# Reshaping a minibinder against a MmcQ/YjbR family protein

A phenylalanine in a target loop is the landmark of this site, with side chains from two binder helices gathered around it. Nearby lie hydrophobic strand residues and a rim of lysines and arginine. The target is a MmcQ/YjbR family DNA-binding protein from Weissella minor, and the binder has 76 residues. All structures and binding effects here are computed, not measured.

Target sequence: MTSEKMAELILNHTGGYEKNNFPQTKGMDAMQVLRNQHSDKIFAIIFEQAQQLLINLKLTPEHVSELRQEVGIYPGYHMSKKHWITINYEEAALSEHEFLAMASESVQLTQK

Starting binder: SAKEFKRKLLELMRKLAKIFGVENNEAVREFIQAFEDMDVGVDEDDEEDEEDYALFIFEMFLRLVKLVAAEEAKSQ

Computed backbone of the complex, before any changes:
């Protein structure tokens, strides 16, 4: 899985769009910013850290709490930790269905 | 508001780049442009959104501070 493939997979599933990415610079990896088609709000941020593919998603506080102990799922980096998680894609044992369901939840929560 | 917060941090970003002598550095200019172009959303009624965006905006500012320091060190 590459960051470009992950973005394509999510956007095809959610109908969102990519806008206002942050470029890669020496010592700092690029960030891809995925936006809700209707609200223009950020619903996902894809980035790499130490060659690990990571994604931030917004979930309900209850869902965040339920996932707190799962392997490869962390409190959201650079975001409110009440509503955001960071998924290490290679570490997490998520099916594509489960992953895309979480992305859809993030879209729903950023709808308005 | 997150929009006002972004505007203030953008102004500070430009000042820091100038103070450290890296305002014409390509990587610094590219990052400042990405930050300036960043859309913070349109719904100011959602306090949770304002907080999320403010945190993200601040983290991007911290990224710029690191970049400015690194590029200034290289120019020495």
């Amino acid at each position: 899985m590459t960051s470009e493939k992950m973005a394509e997979l999510i956007l095809n599933h959610t109908g969102g769009y990519e806008k206002n990415n942050f470029p890669q610079t020496k010592g700092m990896d690029a960030m891809q910013v995925l936006r809700n088609q209707h609200s223009d709000k950020i619903f996902a941020i894809i980035f790499e850290q130490a060659q690990q593919l990571l994604i931030n998603l917004k979930l309900t506080p209850e869902h965040v709490s339920e996932l707190r102990q799962e392997v490869g799922i962390y409190p959201g980096y650079h975001m409110s930790k009440k509503h955001w998680i960071t998924i290490n894609y290679e570490e997490a044992a998520l099916s594509e269905h489960e992953f895309l369901a979480m992305a859809s939840e993030s879209v729903q929560l950023t709808q308005k | 508001s997150a929009k006002e917060f972004k505007r203030k941090l953008l102004e500070l970003m430009r000042k820091l780049a100038k103070i450290f002598g890296v305002e014409n550095n390509e990587a610094v200019r590219e990052f400042i442009q990405a930050f300036e172009d960043m859309d913070v959303g349109v719904d100011e009624d959602d306090e949770e959104d304002e907080e999320d965006y403010a945190l993200f905006i601040f983290e991007m500012f911290l990224r710029l501070v690191k970049l400015v320091a690194a590029e200034e060190a290289k120019s020495q």

Each variant is compared with the parent sequence, meaning the best design so far.

## The hydrophobic centre and its neighbours

At first pass, Y53V/F56W seems to hurt predicted binding. In the parent's third helix, Y53 hydrogen-bonds to the backbone of target I42, while F56 rests against target F22, I42, I45 and M79. The variant cannot be placed reliably, so a cavity from valine or crowding from tryptophan is only a possibility.

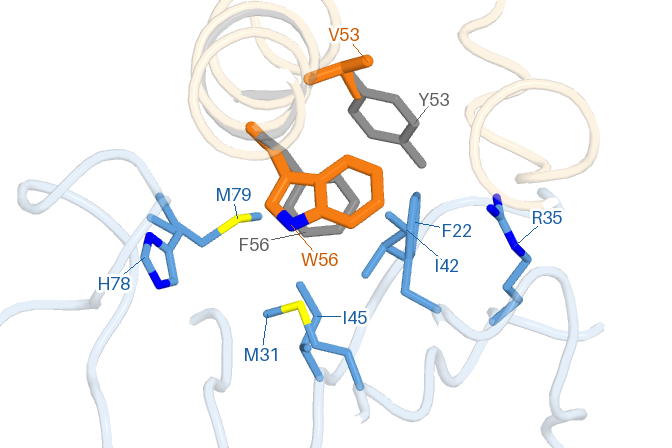
Y53V/F56W laid onto the earlier pose near target F22, I42, I45 and M79, with old side chains gray, new ones orange and target residues blue. In every panel, a dashed line is a polar contact in that particular model; a bond that most other predictions lack is treated as absent in the text.

Introduced into this binder, D37N/Y53L is a large predicted improvement. Position 37 loses its backbone hydrogen bond to target N20. L53 gives up tyrosine's hydrogen bond but nestles against target V33 and I42, an aliphatic surface that plausibly suits leucine. The binder also shifts, bringing its D49 against target M79 and W84. Neither edit can claim the gain alone, and both enter the parent sequence.

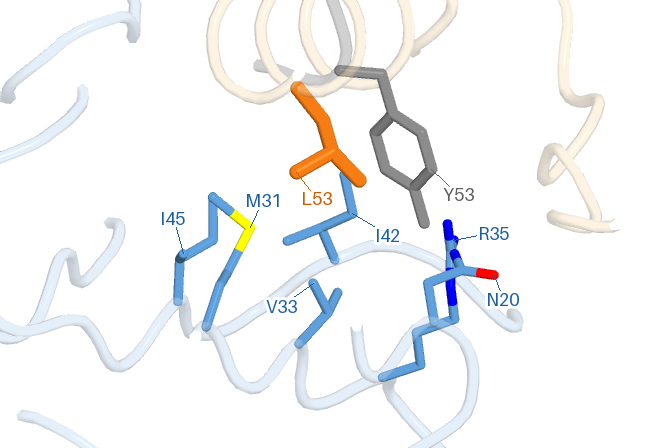
Y53L near target V33 and I42, with the old binder laid onto the new pose.

The computed binding call for F31V/D52N is a large loss. Binder F31 had leaned on target F22, and binder D52 on target H78 and M79. The edits remove a ring and a negative charge, but no dependable pose emerges to show which matters.

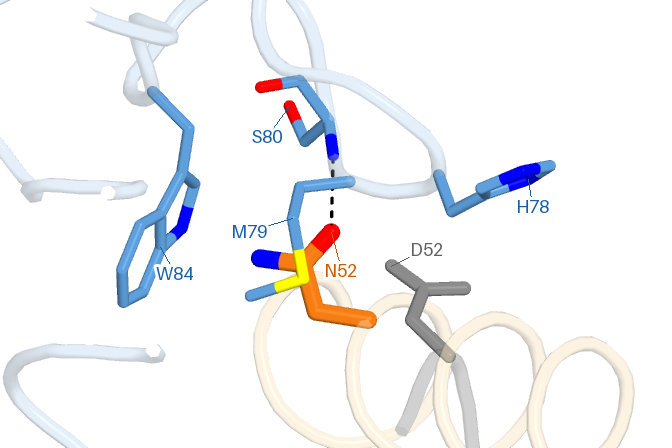
D52N beside target H78, M79, S80 and W84.

Compared with the parent sequence, the binder carrying F35M/D52F shows a steep loss of predicted affinity. Another ring touching target F22 disappears, and a bulky hydrophobe replaces the small aspartate beside target H78 and M79. The placement is again too uncertain to explain the result.

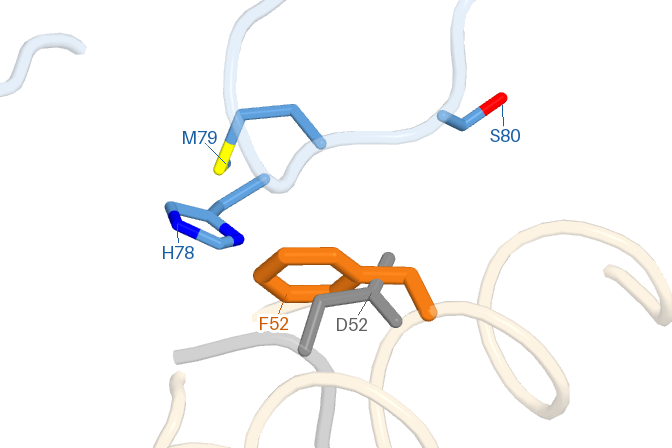
D52F beside target H78, M79 and S80.

With D52L/F56M, the modelled interaction is badly undermined. In the parent's shifted pose, F56 sits among target M31, F47, Y77 and H78. Methionine keeps M31 and F47 but trades Y77 and H78 for F22 and I45, while binder L52 moves to target I45 and W84. Binder E59 also loses its hydrogen bond to target Y77. Hydrophobic contact alone does not appear to be enough.

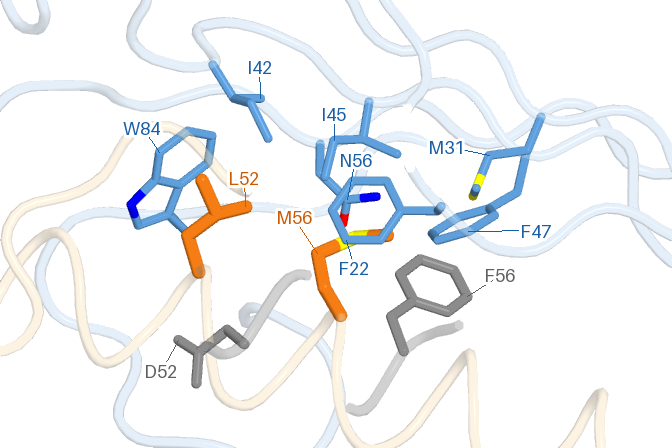
D52L/F56M among target F22, M31, I45, F47 and W84.

Relative to the parent sequence, A34S/F56L makes a much poorer predicted binder. The pose shifts, and binder positions 31, 34 and 35 all lose touch with target F22. L56 meets target F22 and I45 and forms a backbone hydrogen bond with H78, but leaves F47 and Y77. That largely aromatic pocket may prefer a flat ring, although the serine could also be responsible.

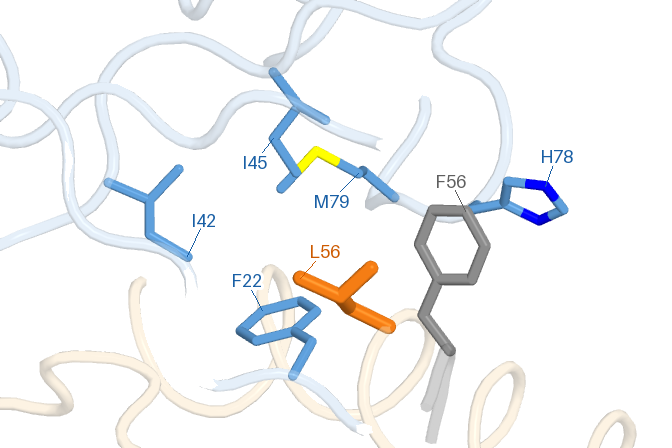
F56L near target F22, I45 and H78, with the old binder laid onto the new pose.

## The charged rim and the flanking loop

A quick look at D46E/E50W suggests serious harm to predicted binding. Binder E46 still touches target K41 but lacks aspartate's salt bridges to K41 and K58. W50 finds no lasting partner, whereas glutamate paired with target R35 and lay against I42. A new salt bridge from binder E71 to target K26 apparently cannot compensate.

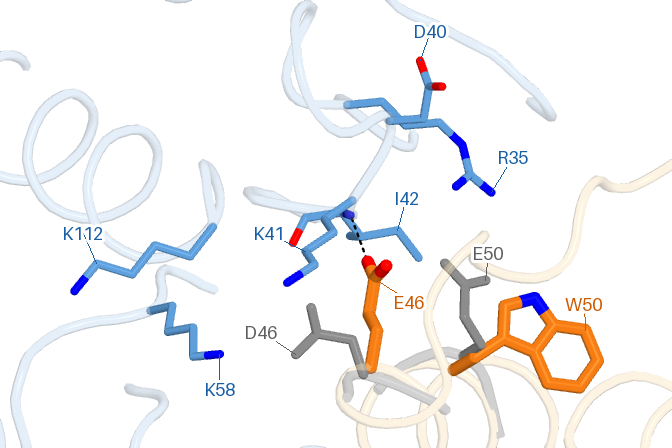
D46E/E50W near target R35, K41, I42 and K58.

In this binder, E50M/L53Y is a major predicted setback. Neutral M50 cannot form the salt bridge to target R35 and makes no stable contact. The restored Y53 reaches target F22, I42 and I45 but loses V33. The result fits a preference for both an acid at 50 and leucine at 53, without separating them.

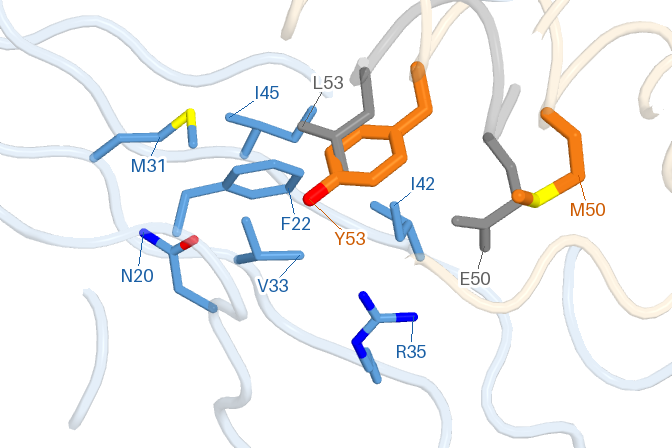
E50M/L53Y near target F22, V33, R35, I42 and I45.

For E48A/E50P, the predicted verdict is a heavy loss. Binder E48 only grazed target S80, and alanine now touches M79. Proline at 50 forfeits the R35 salt bridge and may distort the helix, as binder D49 also loses its link to target K58. Tryptophan, methionine and proline all remove the charge at 50, suggesting a shared cause.

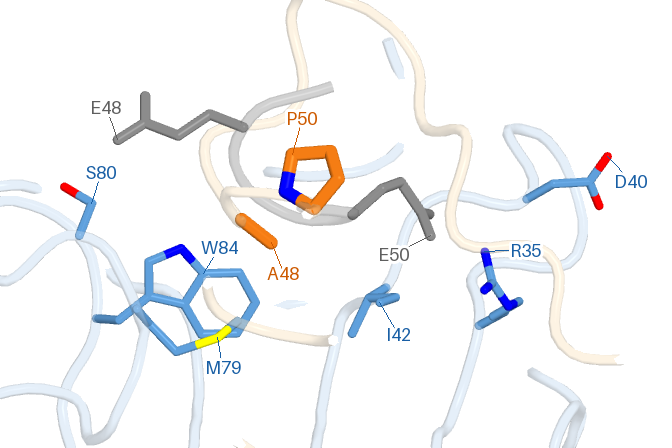
E48A/E50P near target R35, I42, M79 and S80.

Against the parent sequence, the binder with D46S/L67F gains predicted affinity. Binder S46 stays against target K41 without the salt bridges, so those are evidently dispensable in this combination. F67 covers target K26 as well as G27, which leucine already touched, while binder F35 leaves target F22. A broad ring lying along the loop is a plausible source of the gain, though it is not tested alone. Both edits join the parent sequence.

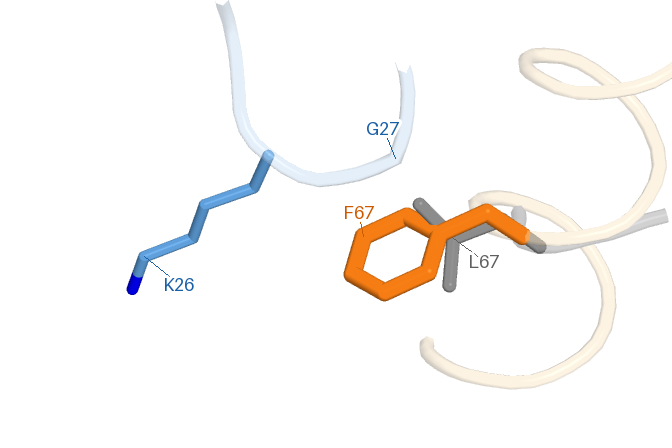
L67F beside target K26 and G27.

Modelled binding is greatly weakened by F31W/M38T. Binder W31 keeps phenylalanine's partners, target F22 and M28, but the shorter T38 merely brushes target N20, where methionine had rested. The binder shifts, and its D49 loses target M79 and the hydrogen bond to W84. Keeping local partners does not guarantee keeping the wider interface.

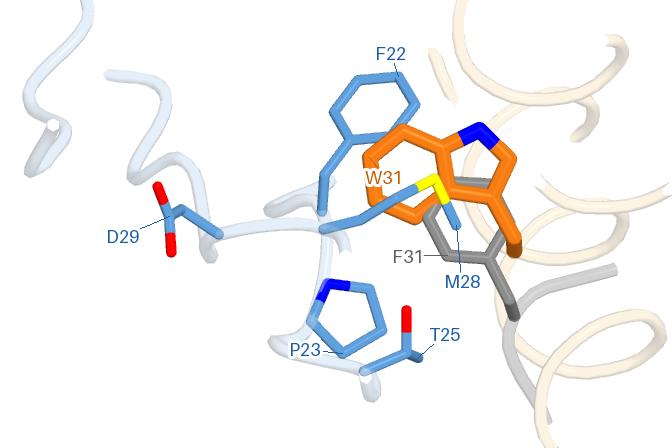
F31W near target F22, P23, T25 and M28.

## The aromatic pocket and the edges of the site

F56K/R63K turns the parent sequence into a far weaker predicted binder. Binder K56 touches target M31, I45, F47 and H78, but puts a charge in largely nonpolar surroundings, which is probably costly. Lysine at 63 keeps arginine's charge yet loses its hydrogen bond to target Y77.

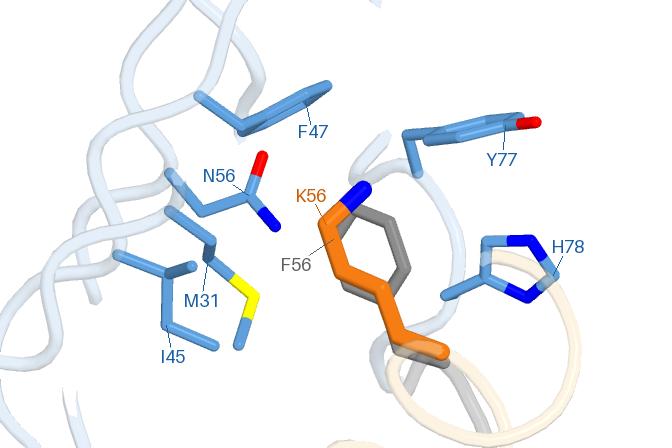
F56K among target M31, I45, F47, Y77 and H78.

On a first reading, L53S/F56R looks very damaging to predicted binding. The parent's L53 covers target V33, I42 and I45, next to the pocket holding its F56. Making one small and polar and the other charged would be expected to spoil this hydrophobic centre, but there is no trustworthy pose to confirm it.

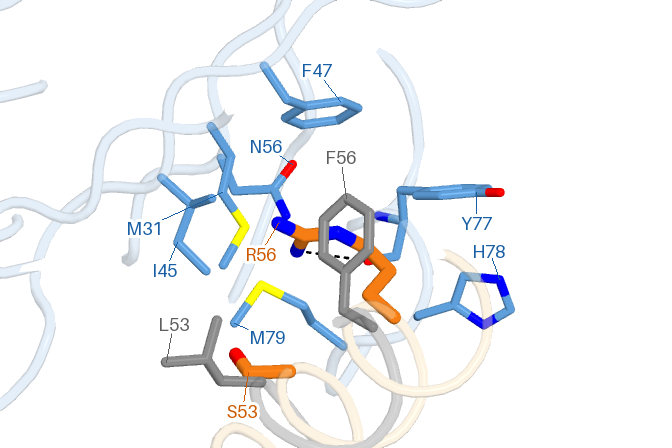
L53S/F56R near target M31, I45, F47, Y77 and H78.

Placed in this binder, M38N/E48R is a severe setback for computed binding. Position 38 moves from target N20 to N21, and binder R48 finds no consistent partner. The pose shifts, and binder D39 loses both its salt bridge to target K19 and its backbone hydrogen bond to N20. Methionine may help seat this loop, though reversing the charge at 48 near a basic rim could also hurt.

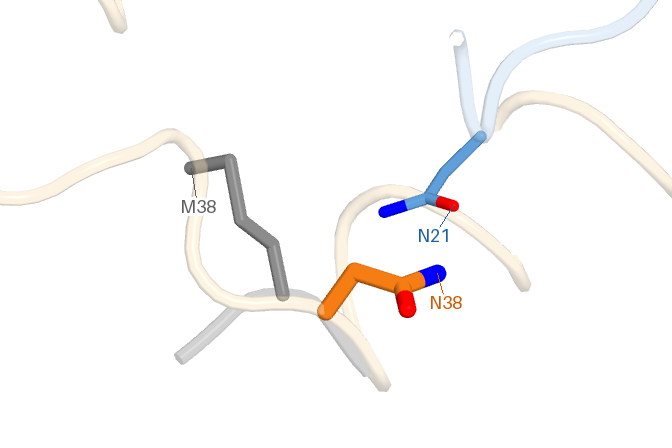
M38N beside target N21, with the old binder laid onto the new pose.

The predicted call for E59L/F67R is a loss. Leucine at 59 cannot make glutamate's hydrogen bonds to target Y77 and H78, and binder R63 lets go of Y77 too. Binder R67 keeps target G27 but loses K26, whose like charge may repel it.

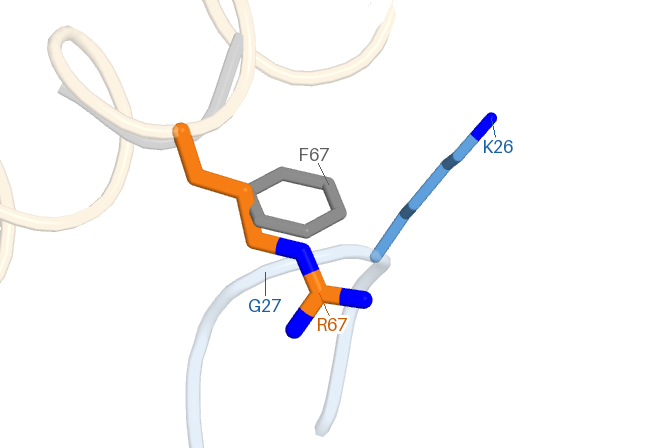
F67R beside target K26 and G27.

Next to the parent sequence, the binder bearing F56I/R63M has far lower predicted affinity. Binder I56 retains only target H78, leaving M31, F47 and Y77, and M63 cannot replace arginine's hydrogen bond to Y77. The short, branched isoleucine seems unable to reach across the pocket as the ring does.

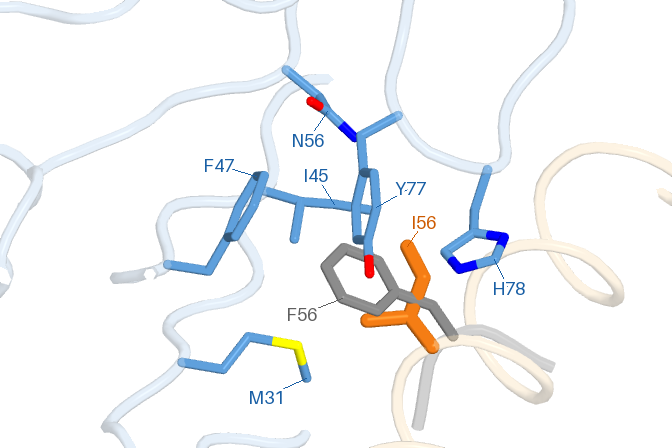
F56I near target M31, F47, Y77 and H78.

Through L53F/F56I, the predicted interaction is strongly undermined. Binder F53 keeps target I42 but loses V33 and I45, while I56 relocates to target I42, I45, M79 and W84. Both positions stay hydrophobic, with the ring and the aliphatic chain exchanged, so shape appears to matter as well as hydrophobicity.

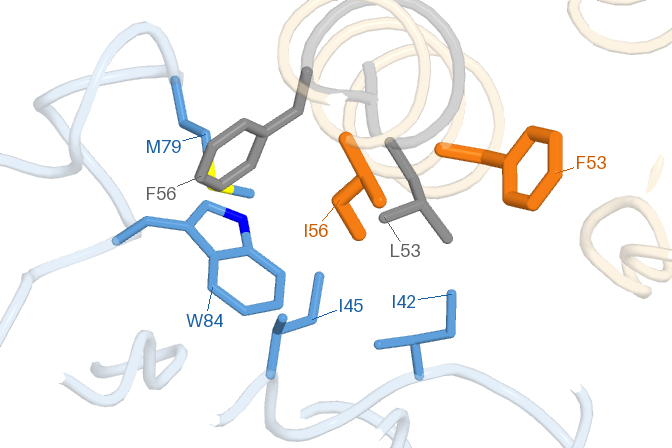
L53F/F56I near target I42, I45, M79 and W84, with the old binder laid onto the new pose.

Set beside the parent sequence, D52P/F67L yields a much worse predicted binder. Proline at 52 leaves target M79 and probably disturbs the helix, since binder D49 loses its bonds to target K58 and W84. Returning to leucine at 67 gives up target K26, consistent with an advantage for phenylalanine.

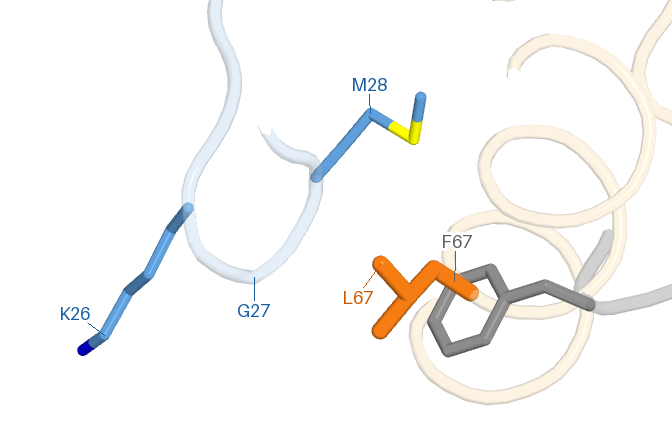
F67L near target K26, G27 and M28.

## What this target wants

The best design carries D37N/D46S/Y53L/L67F. It is predicted to bind far better than the start, with a confidently modelled interface.

Final binder: SAKEFKRKLLELMRKLAKIFGVENNEAVREFIQAFENMDVGVDEDSEEDEEDLALFIFEMFLRLVKFVAAEEAKSQ

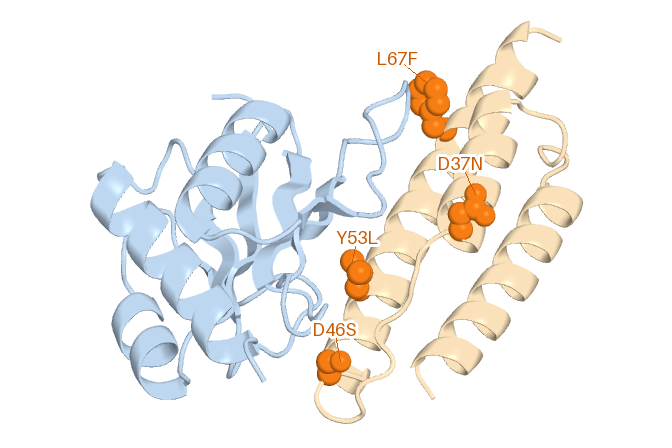
The whole final complex, with the target pale blue, the binder pale orange and side chains that differ from the start as orange spheres.

Because edits come in pairs, preferences at single positions remain inferences. The predictions favor a hydrophobic face on the binder's third helix: leucine at 53 over target V33, I42 and I45, phenylalanine at 56 among target M31, F47, Y77 and H78, and phenylalanine at 67 along target K26 and G27. Binder F31, A34, I57 and M60 surround target F22, and binder M38 rests on target N20.

Around that core, they favor well-placed acids: binder D39 with target K19, D43 with K41, D49 with K58 and W84, and E50 with R35. Binder E59 and R63 supply hydrogen bonds to target Y77, and aspartate remains the choice at 52, beside target M79. Neutral side chains are accommodated at 37 and 46.

The predictions argue against replacing F56, putting a ring or a small side chain at 53, removing the acids at 50 and 52, adding positive charge to the hydrophobic centre, or introducing proline into the third helix.